A phenylalanine near the end of the target's chain offers its ring to the binder, at a site where helices meet a sheet. The target is the UPF0237 protein HMPREF9430_00184 from Bacillota, or possibly one domain of it, and the binder is a helical miniprotein of 81 residues.

Target sequence: MRAVITVVGKDKPGILAYIATKCAEREINIVDVTQKVLQDLFTMIMIVEVPSNLENFRKVAYDLESAGDEQHLKVHVMHEDIFNSMHTI

Starting binder: SERRELMETLEKITIVVTRNGPKGDKEAEEIMLKFARKNGKDERKKKEWLKIFIAFLRGKIDSSQLAEGSIEELLAIAEAN

In silico complex, binder last:
Amino acid sequence: MRAVITVVGKDKPGILAYIATKCAEREINIVDVTQKVLQDLFTMIMIVEVPSNLENFRKVAYDLESAGDEQHLKVHVMHEDIFNSMHTI
Amino acid sequence: SERRELMETLEKITIVVTRNGPKGDKEAEEIMLKFARKNGKDERKKKEWLKIFIAFLRGKIDSSQLAEGSIEELLAIAEAN
Repeated sequence: MRAVITVVGKDKPGILAYIATKCAEREINIVDVTQKVLQDLFTMIMIVEVPSNLENFRKVAYDLESAGDEQHLKVHVMHEDIFNSMHTI
Repeated sequence: SERRELMETLEKITIVVTRNGPKGDKEAEEIMLKFARKNGKDERKKKEWLKIFIAFLRGKIDSSQLAEGSIEELLAIAEAN
């Protein structure tokens, strides 16, 4: 299952390394990454593969979001198709 | 690739919204609509998705709601206040 992780916060050394380590600890594969710093704002968008099922996805989202909070980073985890979503009929 | 372009589009939107708060929403919409037009996507659906995404970035919608909510439910949350 693929997911998109967004990371936003005040720029500082080691943000990518920290988030990537948290992913590796949970057997999450990082498929693609883009990041930008504008002035003092760090923004990163990641596409990852999460070991599959909905319960594990919710746990991973909670864990990564909590890990981000420990470093004063806003981490959001969403299904890859969310920003391509069609209306549910 | 379209995927890489979408990632860069979300990056730009995230910067604009985070730095400018609600005042950045119009610029964020133009960024998303430019992506939609270039890639032949439904502009109305991308506008709705953008509202949900901005609400998610602002903490109005959490990851659990996003995974399980209907588009209608998520839009209602995003448009509240």

However plausible they look, the structures and binding effects here are computed, not measured. Every substitution is in the binder, and each mutant is built on and compared with the working design, the best so far.

## Mutant 1

Problem: Binder R4 forms a salt bridge with target D32, and E11 hydrogen-bonds to target T34. Binder F53 and F56 both touch target M78. What do R4K, E11K, F53S and F56Y do together?

Solution: The mutant ranks far lower, with no reliable placement on the target. Losing the F53 ring or the R4 guanidinium group could contribute, but the substitutions cannot be judged separately.

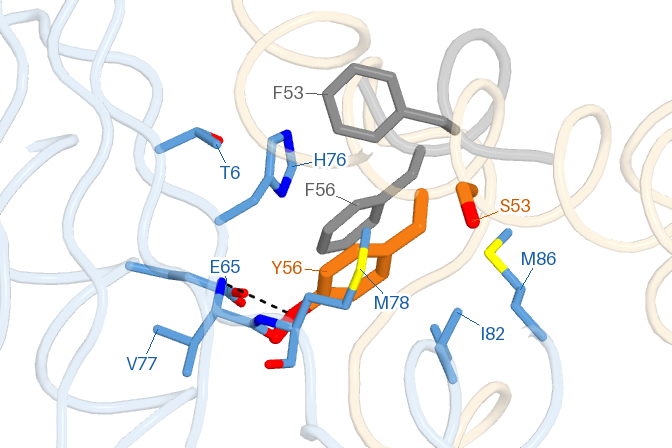
F56Y and F53S near target T6, H76 and M78, with old side chains gray, new ones orange and target residues blue. Only one of the repeated predictions is pictured each time, with dashes for its possible hydrogen bonds; the text counts only contacts that most of the models share.

## Mutant 2

Problem: Binder R3 rests on target I47, close to the like charge of target R2. What follows from R3E?

Solution: Predicted binding is about the same, so the starting design stays. E3 pairs with target R2 and touches F83, while binder R19 loses a hydrogen bond to the target backbone. A sensible charge pair need not bring a net gain.

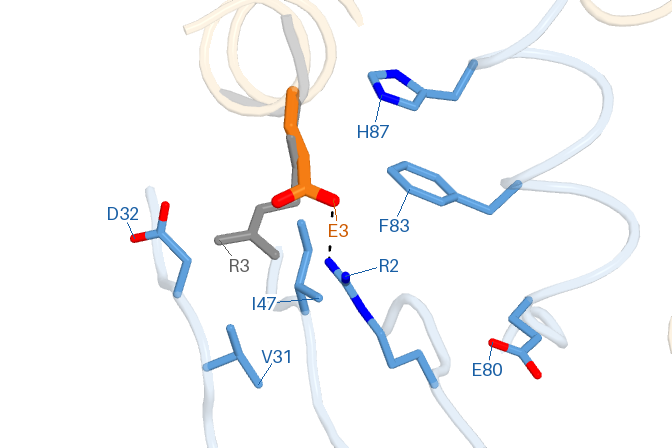
R3E beside target R2, I47 and F83.

## Mutant 3

Problem: Binder S64, in helix 4, has no lasting contact with the target. Does S64A matter?

Solution: The rank hardly moves, and the mutant is set aside. Alanine makes no lasting contact either, which probably explains the indifference.

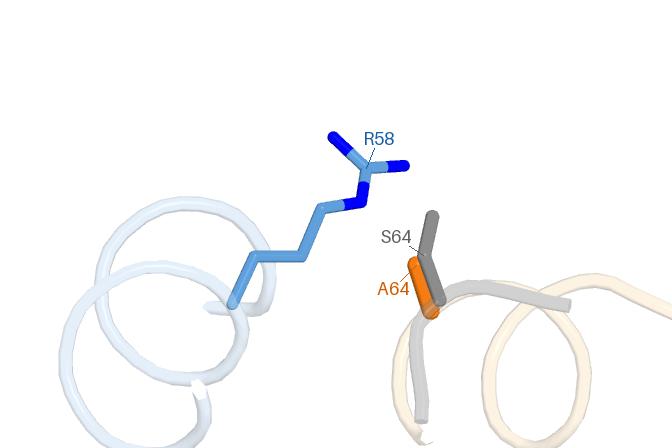
S64A with target R58.

## Mutant 4

Problem: Binder E11 hydrogen-bonds to target T34 and the backbone of Q35 and K36, and binder K46 to the backbone of target F83. What if E11R and K46M are combined with R3E and S64A?

Solution: This mutant is predicted to bind better and becomes the working design. R11 lies along target T34, Q35, K36 and I45, while M46 meets target M86, a natural nonpolar partner. Since R3E and S64A are each neutral alone, E11R and K46M are the likelier contributors, though neither is isolated.

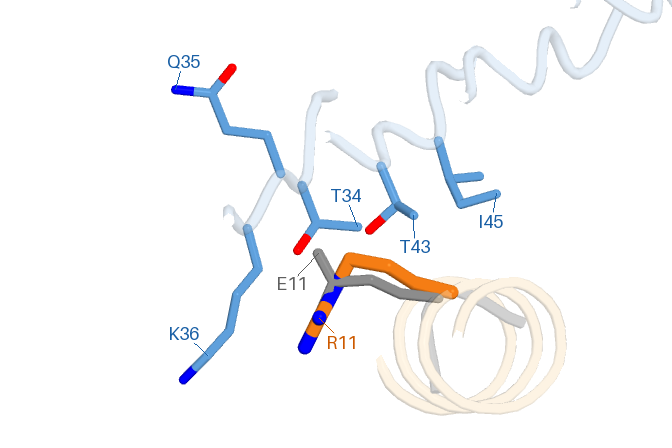
E11R among target T34, Q35, K36 and I45.

## Mutant 5

Problem: Binder K41, in a loop, hydrogen-bonds to the backbone of target H87. Binder E68 leans on target R58 and pairs with its charge. How do K41E and E68D fare?

Solution: They rank lower. E41 only grazes the target, and the shorter D68 keeps the salt bridge without the packing. Either loss might explain the drop.

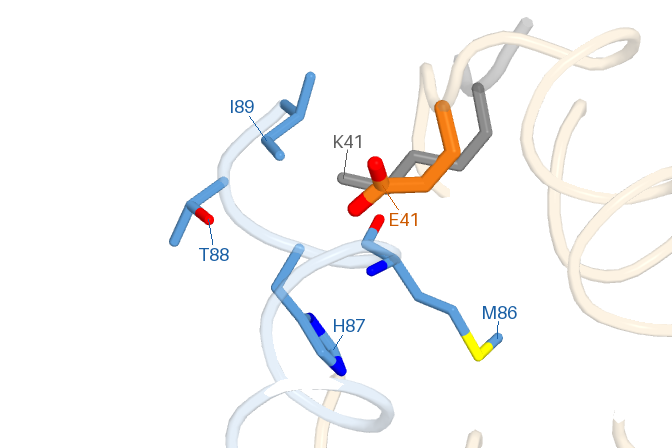
K41E near target M86, H87 and I89.

## Mutant 6

Problem: Binder R4 pairs with target D32, L6 nestles against target F83, M86 and H87, K45 touches target I89, and L57 brushes target H76. What comes of R4V, L6K, K45S and L57M?

Solution: Predicted binding is far worse, and no dependable complex emerges. Valine cannot make the salt bridge, and lysine brings charge to a largely nonpolar patch, so both are plausible causes.

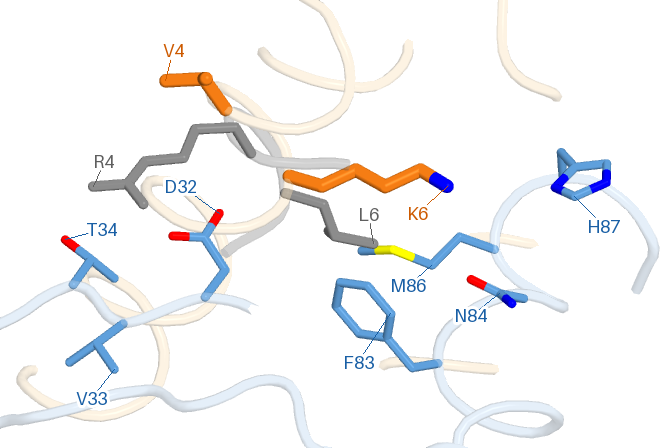
L6K and R4V with target D32, F83, M86 and H87.

## Mutant 7

Problem: Binder E3 and R4 pair with target R2 and D32. Binder F35 touches target H87, and S63 hydrogen-bonds to target E65 and V77. Where do E3D, R4Y, F35M and S63Y leave the design?

Solution: It ranks far lower, and its position on the target is uncertain. Tyrosine may crowd the space that serine fits, though the R4 charge is also gone again.

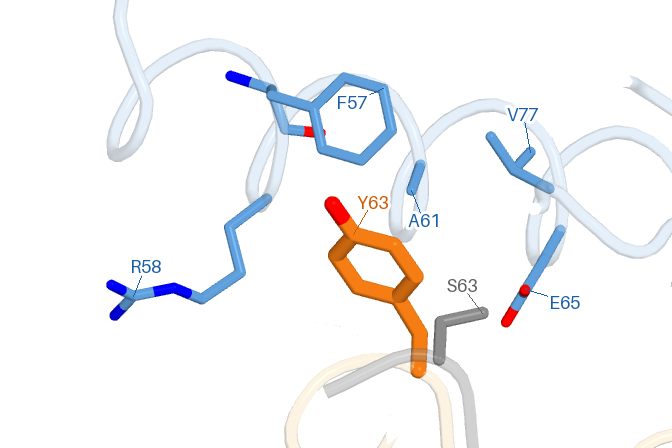
S63Y near target A61, E65 and V77.

## Mutant 8

Problem: Binder E2 grazes target H87, L10 touches target F83 and M86, R11 spans target T34 to K36, and F56 covers target H76 to M78. What is the effect of E2A, L10M, R11G and F56L?

Solution: The rank is essentially unchanged, and the working design stays. G11 and L56 give up contacts, but M10 reaches target I45, and binder T14 and I15 settle against the sheet. These gains may offset the losses, so R11 appears dispensable in this setting.

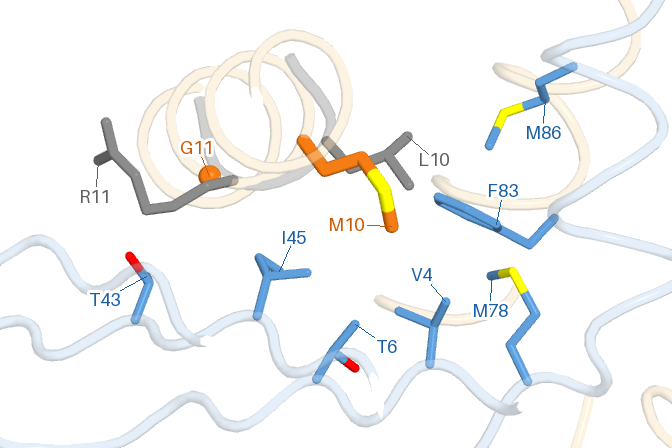
L10M and R11G with target T43, I45 and F83.

## Mutant 9

Problem: Binder R11 lies across the target's sheet, and F35, in helix 2, meets target H87. What happens with R11Y and F35Q?

Solution: The pair is predicted to bind far worse, with no trustworthy arrangement to inspect. Since glycine can be tolerated at 11, tyrosine's bulk or the loss of nonpolar F35 is a likelier cause than the missing arginine.

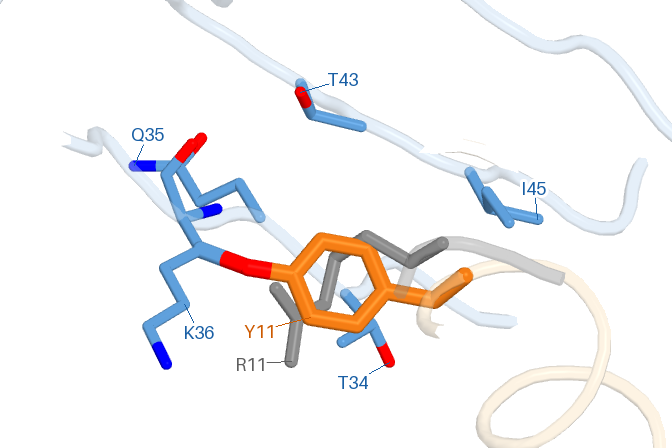
R11Y among target T34, K36 and I45.

## Mutant 10

Problem: Binder E2 is near target H87, R19 hydrogen-bonds to target L38 and Q39, and binder R4 and E68 pair with target D32 and R58. How does a mutant with E2A, R4G, R19M and E68R rank?

Solution: It ranks far lower and cannot be placed with confidence. Possible reasons include glycine loosening helix 1, methionine lacking arginine's hydrogen-bond donors, and R68 repelling target R58.

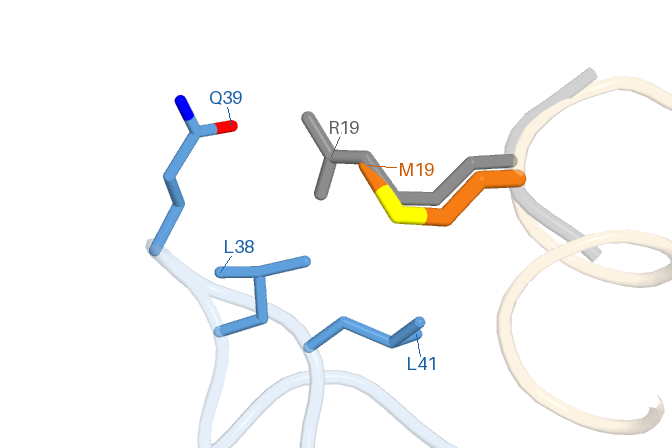
R19M beside target L38, Q39 and L41.

## Mutant 11

Problem: Binder K12, in helix 1, makes no sustained contact with the target. What does K12E do?

Solution: It is predicted to bind far better and is carried forward. E12 forms a salt bridge with target K36, and binder T14 and I15 now meet target T43 and K36. Replacing a like charge with an opposite one probably draws this part of the helix onto the sheet.

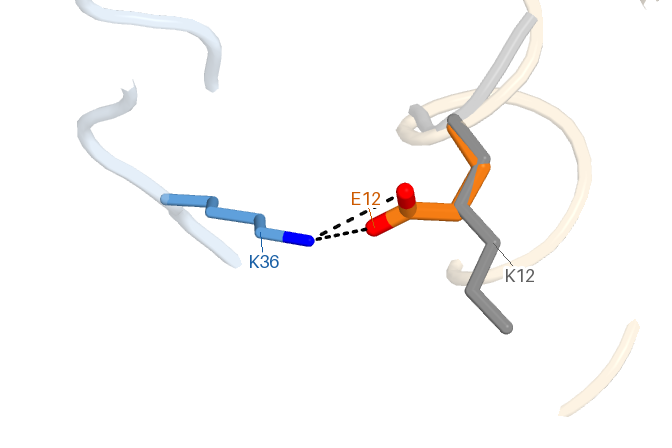
K12E with target K36.

## Mutant 12

Problem: Binder W49 sits against target I82, S85 and M86, while binder D62, in a loop, has no regular target partner. What do W49R and D62S bring?

Solution: The mutant ranks higher, and both substitutions join the working design. R49 still touches target I82 and M86 and adds a hydrogen bond to S85. Its long stem and polar tip may suit this mixed surface, although D62S could also contribute.

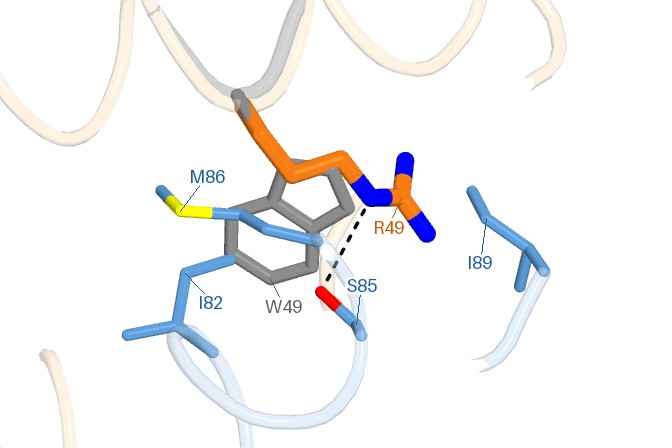
W49R near target I82, S85 and M86.

## Mutant 13

Problem: Binder K45 touches target I89. Binder F56 covers target H76 to M78, its backbone hydrogen-bonding to H76. How do K45R and F56Y compare?

Solution: Predicted binding is worse. R45 keeps its contact, while Y56 trades the bond to target H76 for one to the V77 backbone, and binder F53 leaves target T6. The added hydroxyl may shift helix 3, but K45R cannot be excluded.

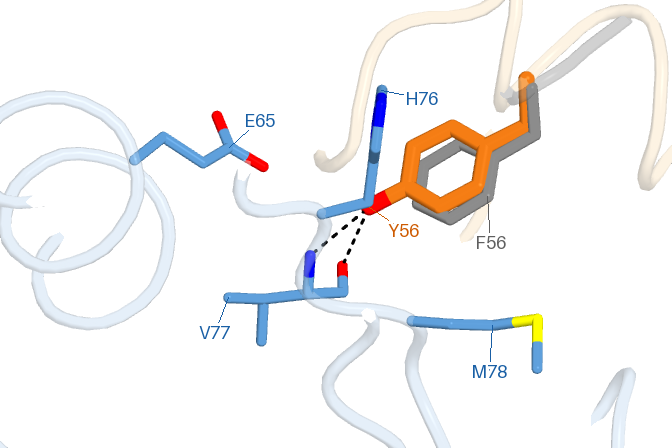
F56Y beside target H76, V77 and M78.

## Mutant 14

Problem: Binder S63 hydrogen-bonds to target E65 and the V77 backbone. Binder E68 touches target L54 and pairs with R58. What results from S63K and E68S?

Solution: The mutant ranks far lower. K63 gains a salt bridge with target E65 but lacks the bond to V77, and S68 loses touch with the target. The new charge pair apparently cannot replace the old anchors of helix 4.

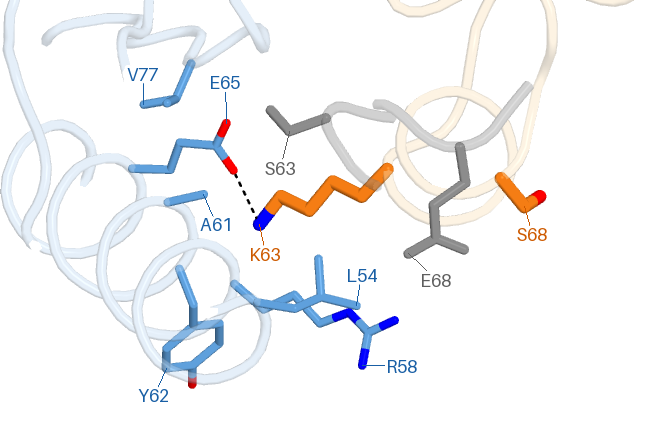
S63K and E68S with target L54, R58, E65 and V77.

## Mutant 15

Problem: Binder R11 now hydrogen-bonds to target T34, M46 touches target M86 and I89, L66 meets target M78 and I82, and E68 pairs with target R58. What about R11L, M46A, L66F and E68N?

Solution: Together they are predicted to bind worse. F66 keeps the same partners, but L11 loses the hydrogen bond, A46 scarcely reaches target M86, and N68 only hydrogen-bonds to target R58. Several modest losses may add up.

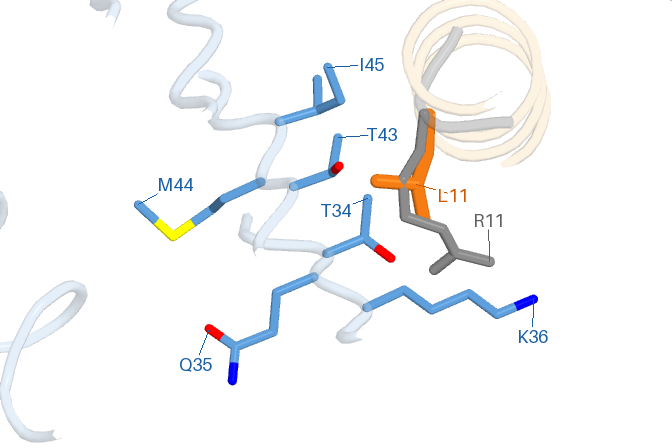
R11L among target T34, Q35, T43 and I45.

## Mutant 16

Problem: Binder E12 pairs with target K36. Where does E12R rank?

Solution: It ranks lower. The salt bridge disappears, as do the contacts of binder T14 and I15 with target T43 and K36. With both lysine and arginine behind glutamate, negative charge is probably what counts here.

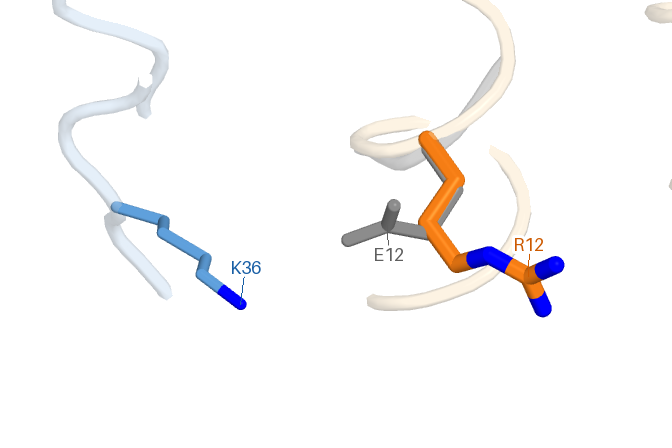
E12R with target K36.

## Mutant 17

Problem: Binder E2 touches target H87, E3 pairs with target R2, R11 bonds to target T34, and M46 lies on target M86 and I89. What do E2A, E3K, R11K and M46E produce?

Solution: This mutant is predicted to bind far worse. A2 and E46 make no lasting contact, and K3 faces the like charge of target R2 despite pairing with E80. K11 keeps its hydrogen bond, but binder E12 loses its bridge to target K36. That indirect loss may matter alongside the missing methionine.

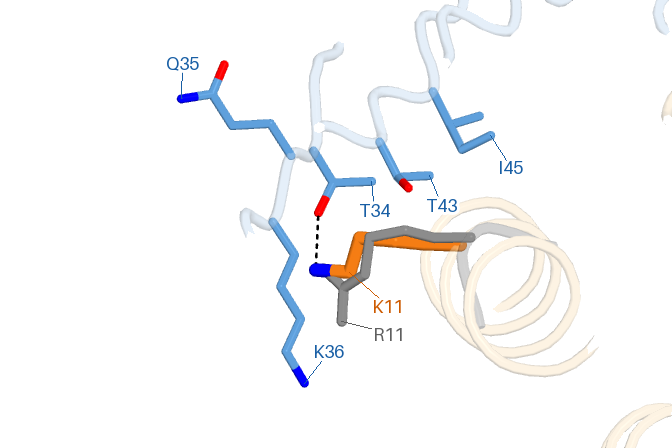
R11K near target T34, Q35 and K36.

## What the target wants

Mutant 12 is the best design overall and ranks far higher than the start. It carries R3E, E11R, K12E, K46M, W49R, D62S and S64A.

Final binder: SEERELMETLREITIVVTRNGPKGDKEAEEIMLKFARKNGKDERKMKERLKIFIAFLRGKISSAQLAEGSIEELLAIAEAN

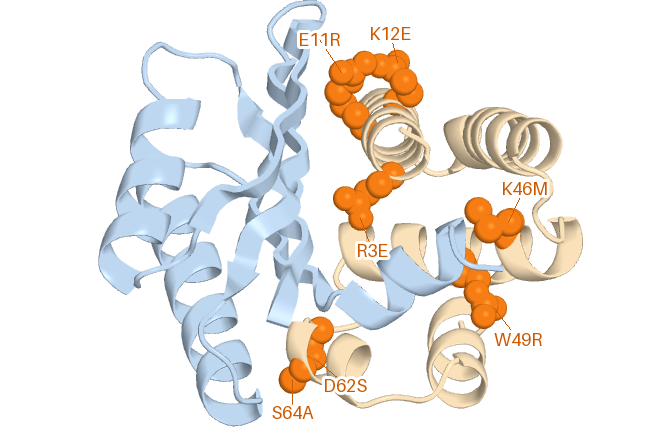
The final complex, with the target pale blue, the binder pale orange and side chains that differ from the start as orange spheres.

Along binder helix 1, the predictions favor an acid at 12 facing target K36, the only gain traced to a single substitution. They also favor keeping R4 opposite target D32: every mutant that replaces it ranks far lower, though always with other changes. Nonpolar binder L6, M7 and L10 gather around target F83. Position 11 accepts arginine, and in one combination glycine.

In helix 3, the favored design places methionine at 46 and arginine at 49 against target M86, and phenylalanines at 53 and 56 over target M78. In helix 4, it uses a small hydrogen-bonding serine at 63 for target E65 and V77, and glutamate at 68 for target R58.

The predictions argue against a positive charge at binder position 12. Less firmly, because the evidence comes from combined substitutions, they discourage charges at 6 and 46, tyrosine at 11 or 56, bulk at 63, and replacing F35 or E68.